# Designing a minibinder against an HD family hydrolase from Cupriavidus necator

The site on this Cupriavidus necator HD family hydrolase poses a mixed chemical problem. Its helices present leucine, isoleucine, valine and alanine side chains, bordered by charged residues and exposed backbone groups. A binder has to cover the greasy surface while accommodating the polar edge.

Target sequence: MPTRSGLRVNLAHPEPEQFDIRDIALGLARECRYANQLDFHYSVAQHSVIVARHIDPEFALDGLLHDASEAYIRDLPSPLKALLPDYKAVETRIEQAIGVRFGLSPDSDRRIHEQVKAVDRRVAAAERQDLLPPIANPVPLTEDPWHALDGIEPIPEAIVPGATRPRLPASSTCSPNTAIRMFSIQT

Starting binder, 63 residues: MPPTEDDLREFLAENYPDLPTDPDAQAELFIYLVELYQQNRGIMSDAEFRARIDAIVEEAAAR

Here is the predicted structure of the unmutated complex.
């Protein structure tokens, strides 16, 4: 697979030296979450920075790079990955090569894996609350991809494009678009 | 030597005035954070690293 740096990544046999942070960062910053269905740019890179800010500090690098494979093989929804076991196998091999390249914690360290997953779910709960529109066509709970986030406490900060902010009180109504204009960096 | 926090802020403000929404600015921030952590492991505490991330993000959000 060609990259911006000119390094070639072998997706079938990934090796640590094939991965450059500039290629990863660019791919994650240009990869929008939710299949680019939001009305503003919300990247995997921004998501990863938020995860790193809410994980135990000793695991911050693991949080920053937990989705780094998506720079190469994209951000697929979890229901789609579940239908594609070969894609998951490729994802795992790429994640392992990236982990070696950047000195990430071993996959066998259950504390780190569980905390990255727990924080990632709390960030996803905030993304659902702050960024996603209301459901227009209710689906059975077993088919709702967000059902697994029910009862998960979101992170204490509201997510806006490129940033987070303290959550506003319920009586202080601020639409997502209004909040974006109030807290976004604009020239 | 790795860039300072102030060097990164100045670079981003001059080249990416639309931070936090510009993808190229998000990529540069991401690179800076990864390199900062790797180059300062054992020198900068994990708490200092997180405080630097929070300061950069909070300053960007305040604009």

All structures and binding effects described here are model predictions, and experiments could show something different. Each candidate is made by changing the incumbent, the best binder so far, and is compared with it.

1. The change is R to V at position 63, the binder's last residue, where arginine only grazes target S184. Predicted binding is about the same, and the starting design remains the incumbent. The pose shifts and valine finds no lasting partner, suggesting that this tail contributes little.

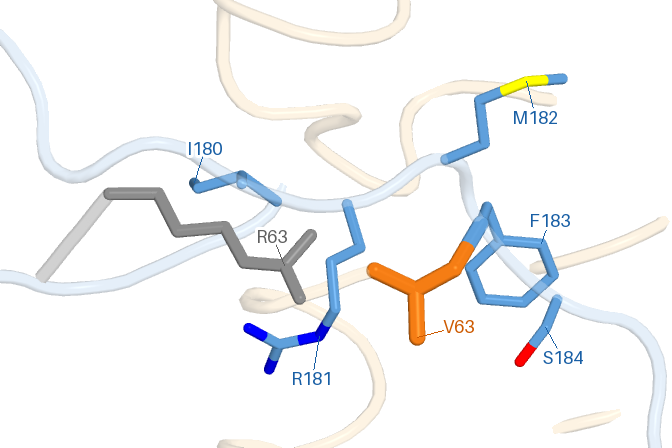
R to V at 63 near target I180 to S184, with the old binder laid onto the new pose, the old side chain gray, the new one orange and target residues blue. Throughout, dashed lines are the polar contacts of just the one model drawn; the text counts only contacts that most of the models share.

2. L to A at position 33 shortens a side chain in the binder's second helix that rests against target V49 and L64. The candidate is predicted to bind more weakly and is dropped. It has no reliable pose, so new contacts cannot be read. Alanine is probably too short to cover these hydrophobic residues.

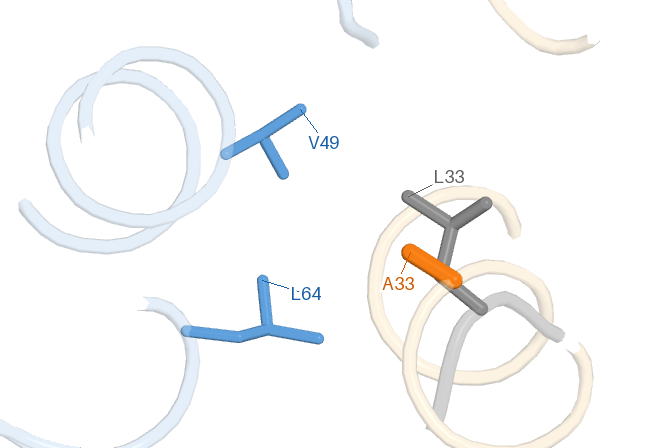
L to A at 33, with target V49 and L64.

3. Also in the second helix, A to S at position 27 adds a hydroxyl where a methyl group meets target A25. Predicted affinity falls, and alanine stays. The binder's placement becomes uncertain. Serine may be too polar for this close contact, and it also favors a helix less than alanine does.

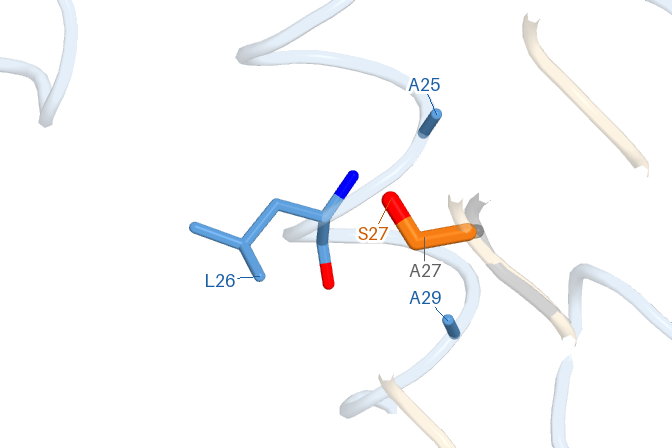
A to S at 27, with target A25, L26 and A29.

4. P to F at position 20 replaces a first-helix proline lying against target G162. The change is predicted to be harmless but brings no gain, so the incumbent stands. Phenylalanine meets the same glycine, while binder T21 loses target P161. The larger ring apparently finds little extra to hold.

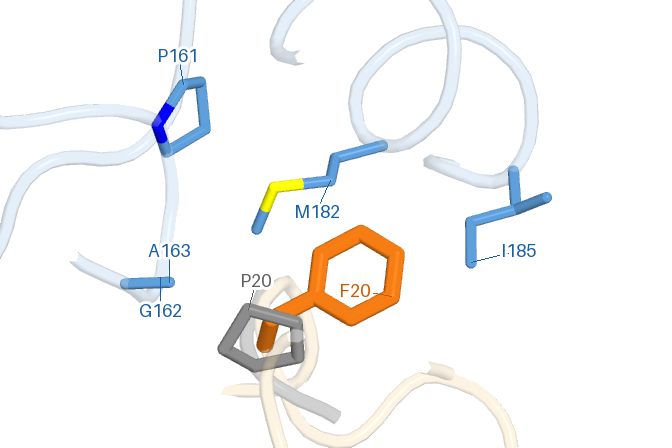
P to F at 20, with target P161, G162, A163, M182 and I185.

5. A to Y at position 27 puts an aromatic ring in place of the methyl against target A25. Predicted binding is weaker, and the change is discarded. No dependable pose emerges. Taken with the serine result, this suggests a snug, nonpolar spot with no room for tyrosine.

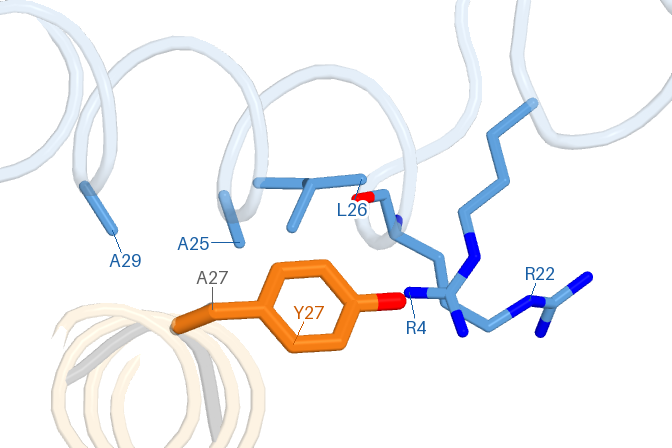
A to Y at 27, laid onto the earlier design's pose, with target R4, R22, A25, L26 and A29.

6. This candidate combines Y to F at position 32 with R to K at position 50. The tyrosine, in the second helix, has no regular target contact. The arginine, in the third, hydrogen-bonds to the backbone of target R53 and I55 and lies against R53 and P57. Predicted affinity rises sharply, making this the incumbent.

F32 likewise stays clear of the target, and K50 keeps the same contacts except the I55 bond. The pose shifts: binder Y37 reaches target L64, binder Q38 meets target L61, and binder R41 bonds to the backbone of target G103. Binder D54 and V57 leave target R53, and binder T21 leaves target P161. The new seating may explain the gain, but neither change can be credited alone.

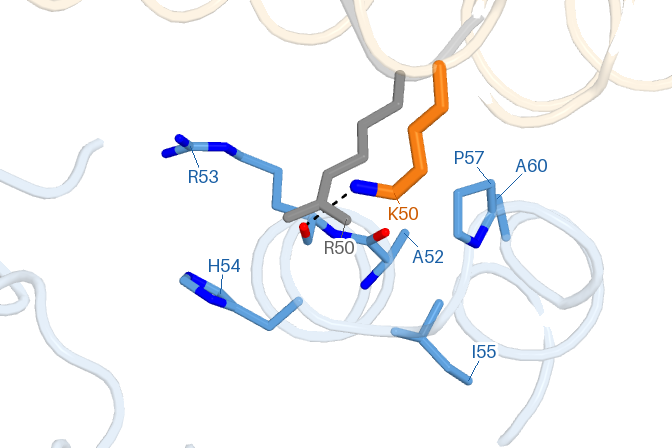
R to K at 50, with target A52 to I55, P57 and A60.

7. The change is P to A at position 20, where proline now only brushes target H41, Q46, P161 and G162. This candidate is predicted to bind more tightly and becomes the incumbent. Alanine settles against target P161, and binder Y16 gains target A163. A small residue free of proline's backbone constraint may let the first helix sit closer to this stretch.

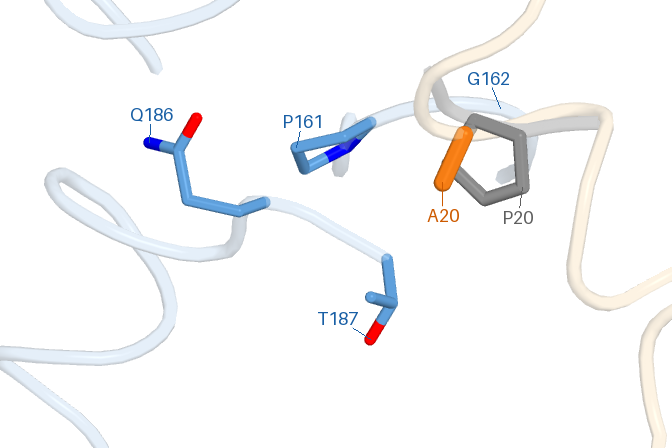
P to A at 20, with target P161, G162, Q186 and T187.

8. T to S at position 21 trims a first-helix residue that has no lasting target contact. Predicted affinity is essentially unchanged, and threonine is retained. Serine also finds no partner. Binder E58 is no longer close to the similarly charged target E157, with no evident benefit.

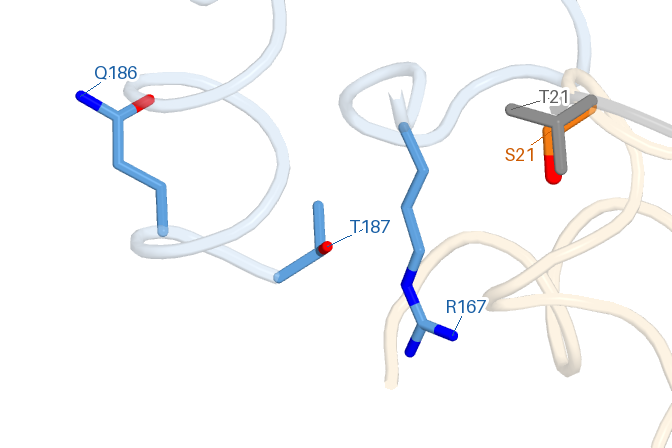
T to S at 21, with target R167, Q186 and T187.

9. R to Y at position 41 comes with D to N at position 54. The arginine, in a binder loop, hydrogen-bonds to the backbone of target G103, while the third-helix aspartate just reaches target R53. Predicted binding is much weaker, and both changes are dropped.

Y41 has no stable contact, and N54 still only skims R53. In the shifted pose, binder K50 gains a bond to the target I55 backbone, but binder Y16, A20 and Q38 lose packing contacts. Losing arginine's backbone bond is a plausible cause, though the pairing leaves this unproven.

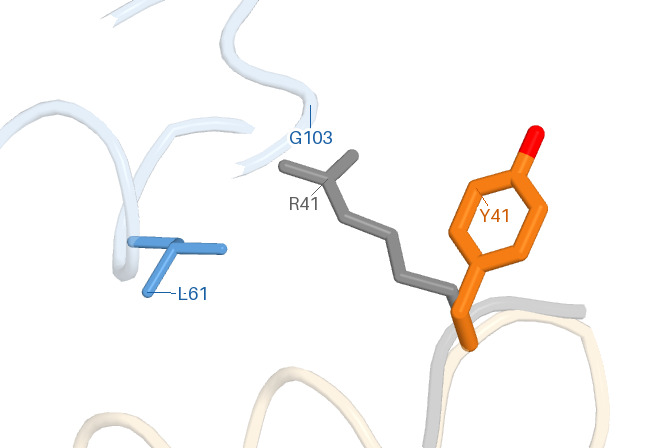
R to Y at 41, with target L61 and G103.

10. K to A at position 50 removes a chain that hydrogen-bonds to the backbone of target A52 and R53 and rests on R53, P57 and A60. The change is predicted to be very harmful, so lysine stays. Alanine touches only P57, and binder Y37 loses target L61. A restored salt bridge from binder D54 to target R53 does not compensate. Lysine probably matters both for its reach and for its charged tip, which suits backbone carbonyls at the end of a target helix.

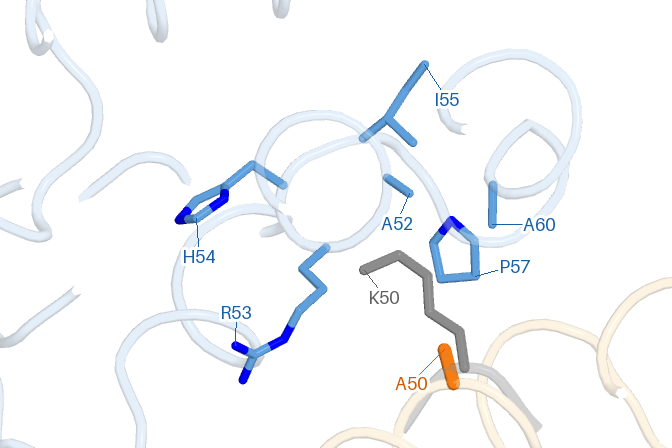
K to A at 50, with target A52 to I55, P57 and A60.

11. T to N at position 21, a residue without a regular partner, accompanies K to M at position 50, where lysine bonds to the target A52 and R53 backbone. Predicted affinity falls steeply, and the incumbent holds.

N21 makes no lasting contact. Methionine lies against target P57 and A60 but cannot donate hydrogen bonds. The pose moves, with binder I31 gaining a packing contact and binder Y16, A20 and L33 losing some. Length alone seems insufficient at 50, although the change at 21 may contribute.

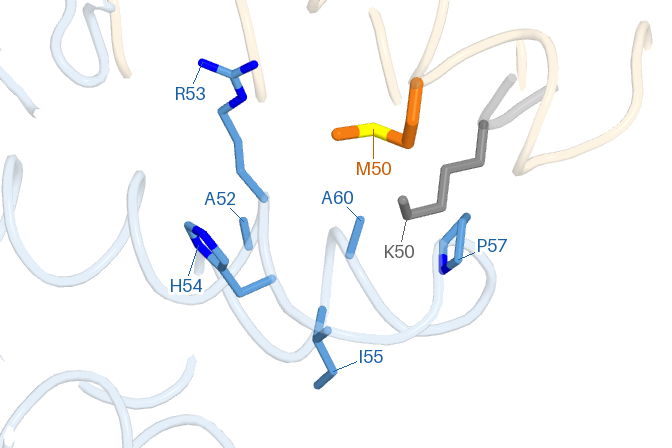
K to M at 50, with target A52 to I55, P57 and A60.

12. Y to F at position 37 takes the hydroxyl from a second-helix ring lying across target A60, L61 and L64. The candidate is predicted to bind more weakly and is set aside. Phenylalanine retains only A60. The hydroxyl may help position the ring, though no hydrogen bond from it is seen in the incumbent.

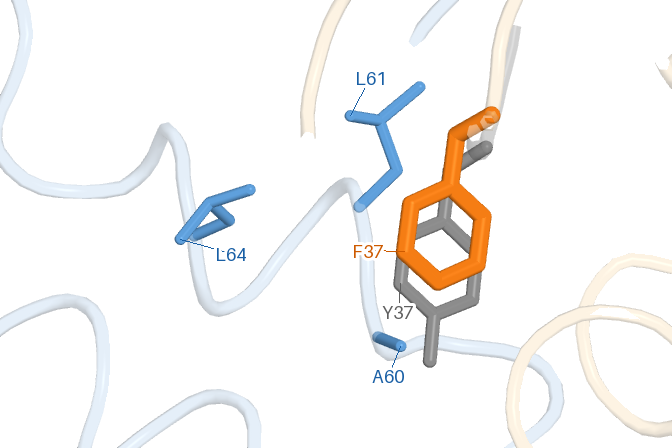
Y to F at 37, with target A60, L61 and L64.

13. P to L at position 17 alters a first-helix residue with no persistent target contact. The change is predicted to be helpful and enters the incumbent. Leucine also stays off the target. Elsewhere, binder F30 gains target S48, binder K50 loses target A60, and binder E58 is no longer near target E157. Local contacts do not explain the gain, which may come indirectly from the binder's own fold.

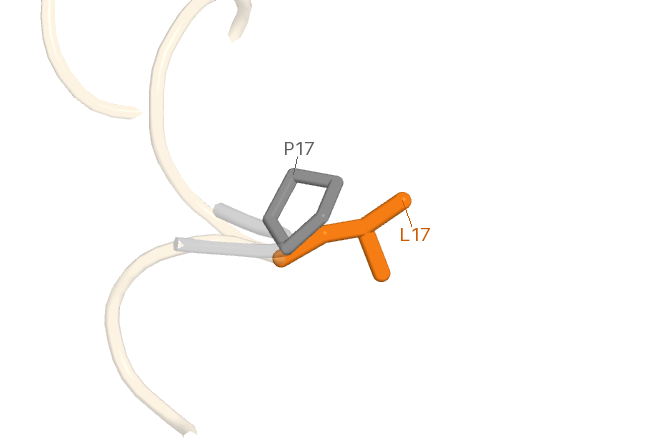
P to L at 17, with no target residue near enough to draw.

14. Y to V at position 37 is paired with Q to H at position 38. The tyrosine covers target A60, L61 and L64, while the glutamine touches L61 and hydrogen-bonds to the target F102 backbone. Predicted binding is weaker, and neither change is kept.

Valine misses L64, and histidine only grazes L61 and F102. Binder F30, V34 and A47 also lose contacts. Shorter reach at 37 and the missing bond at 38 could each contribute.

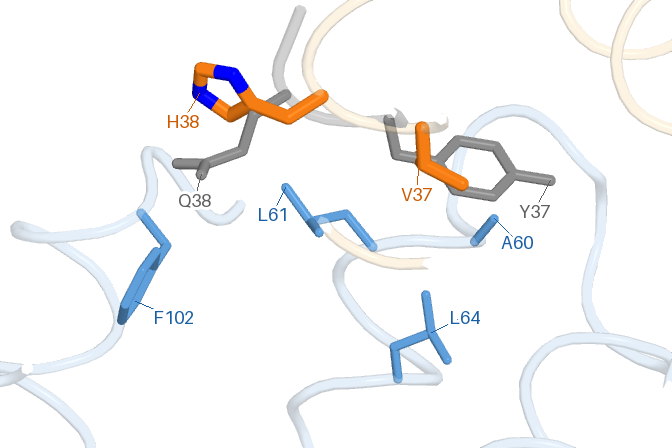
Y to V at 37 and Q to H at 38, with target A60, L61, L64 and F102.

15. The changes are A to I at position 27, which faces target A25, and Q to F at position 38, which meets target L61 and bonds to the F102 backbone. The pair is predicted to bind far more weakly and is discarded.

Isoleucine touches target A25, L26 and A29, and phenylalanine rests on L61 and F102, but the backbone bond disappears and binder F30 loses target S48. Crowding at 27, the lost bond, or both may outweigh the added hydrophobic contact.

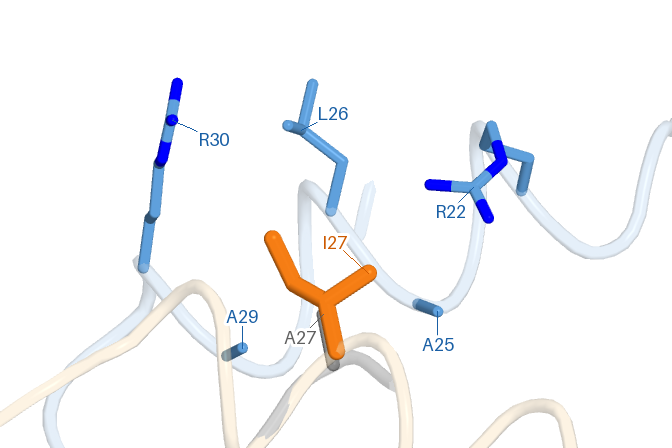
A to I at 27, with target R22, A25, L26, A29 and R30.

16. E to D at position 35 shortens a second-helix residue that skims target I21. Alongside it, K to P at position 50 replaces the lysine that bonds to the target R53 backbone and lies against R53 and P57. Predicted affinity drops greatly, leaving the incumbent in place.

D35 has no regular contact, and proline keeps only P57. Binder F30 and L33 lose packing, while salt bridges form from binder R41 to target D62 and from binder D54 to target R53. Proline lacks lysine's donor group and may distort the helix, though its effect is not isolated.

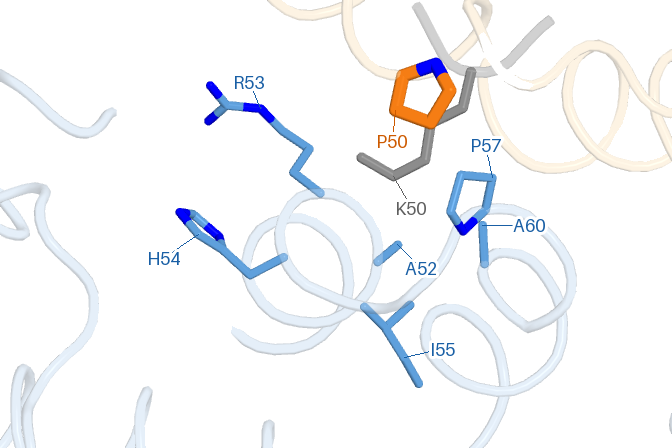
K to P at 50, with target A52 to I55, P57 and A60.

The best design is candidate 13, predicted to bind far more tightly than the start, with a confidently modelled interface. It carries P to L at 17, P to A at 20, Y to F at 32 and R to K at 50.

Final sequence: MPPTEDDLREFLAENYLDLATDPDAQAELFIFLVELYQQNRGIMSDAEFKARIDAIVEEAAAR

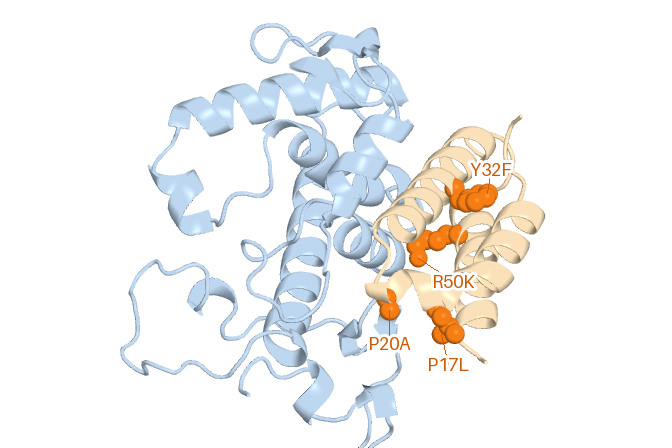
The final complex, with the target pale blue, the binder pale orange and side chains that differ from the start as orange spheres.

The predictions favor a hydrophobic second helix, with binder F30, I31, L33, V34 and Y37 covering the surface around target I21, A25, V49, L61, L64 and L65. Leucine is preferred to alanine at 33 and tyrosine to phenylalanine at 37. Position 27 favors alanine over polar or bulky replacements. In the first helix, alanine at 20 and leucine at 17 are preferred to proline.

At the edge, the predictions favor long side chains that donate hydrogen bonds to the target backbone: binder K50 to target R53 and, on less isolated evidence, binder Q38 to target F102 and binder R41 to target F102 and G103. The salt bridge from binder D24 to target R30 and the bond from binder Q26 to target S43 persist but are untested. Avoid trading the backbone bonds for hydrophobic contact, or expecting a salt bridge elsewhere to replace them.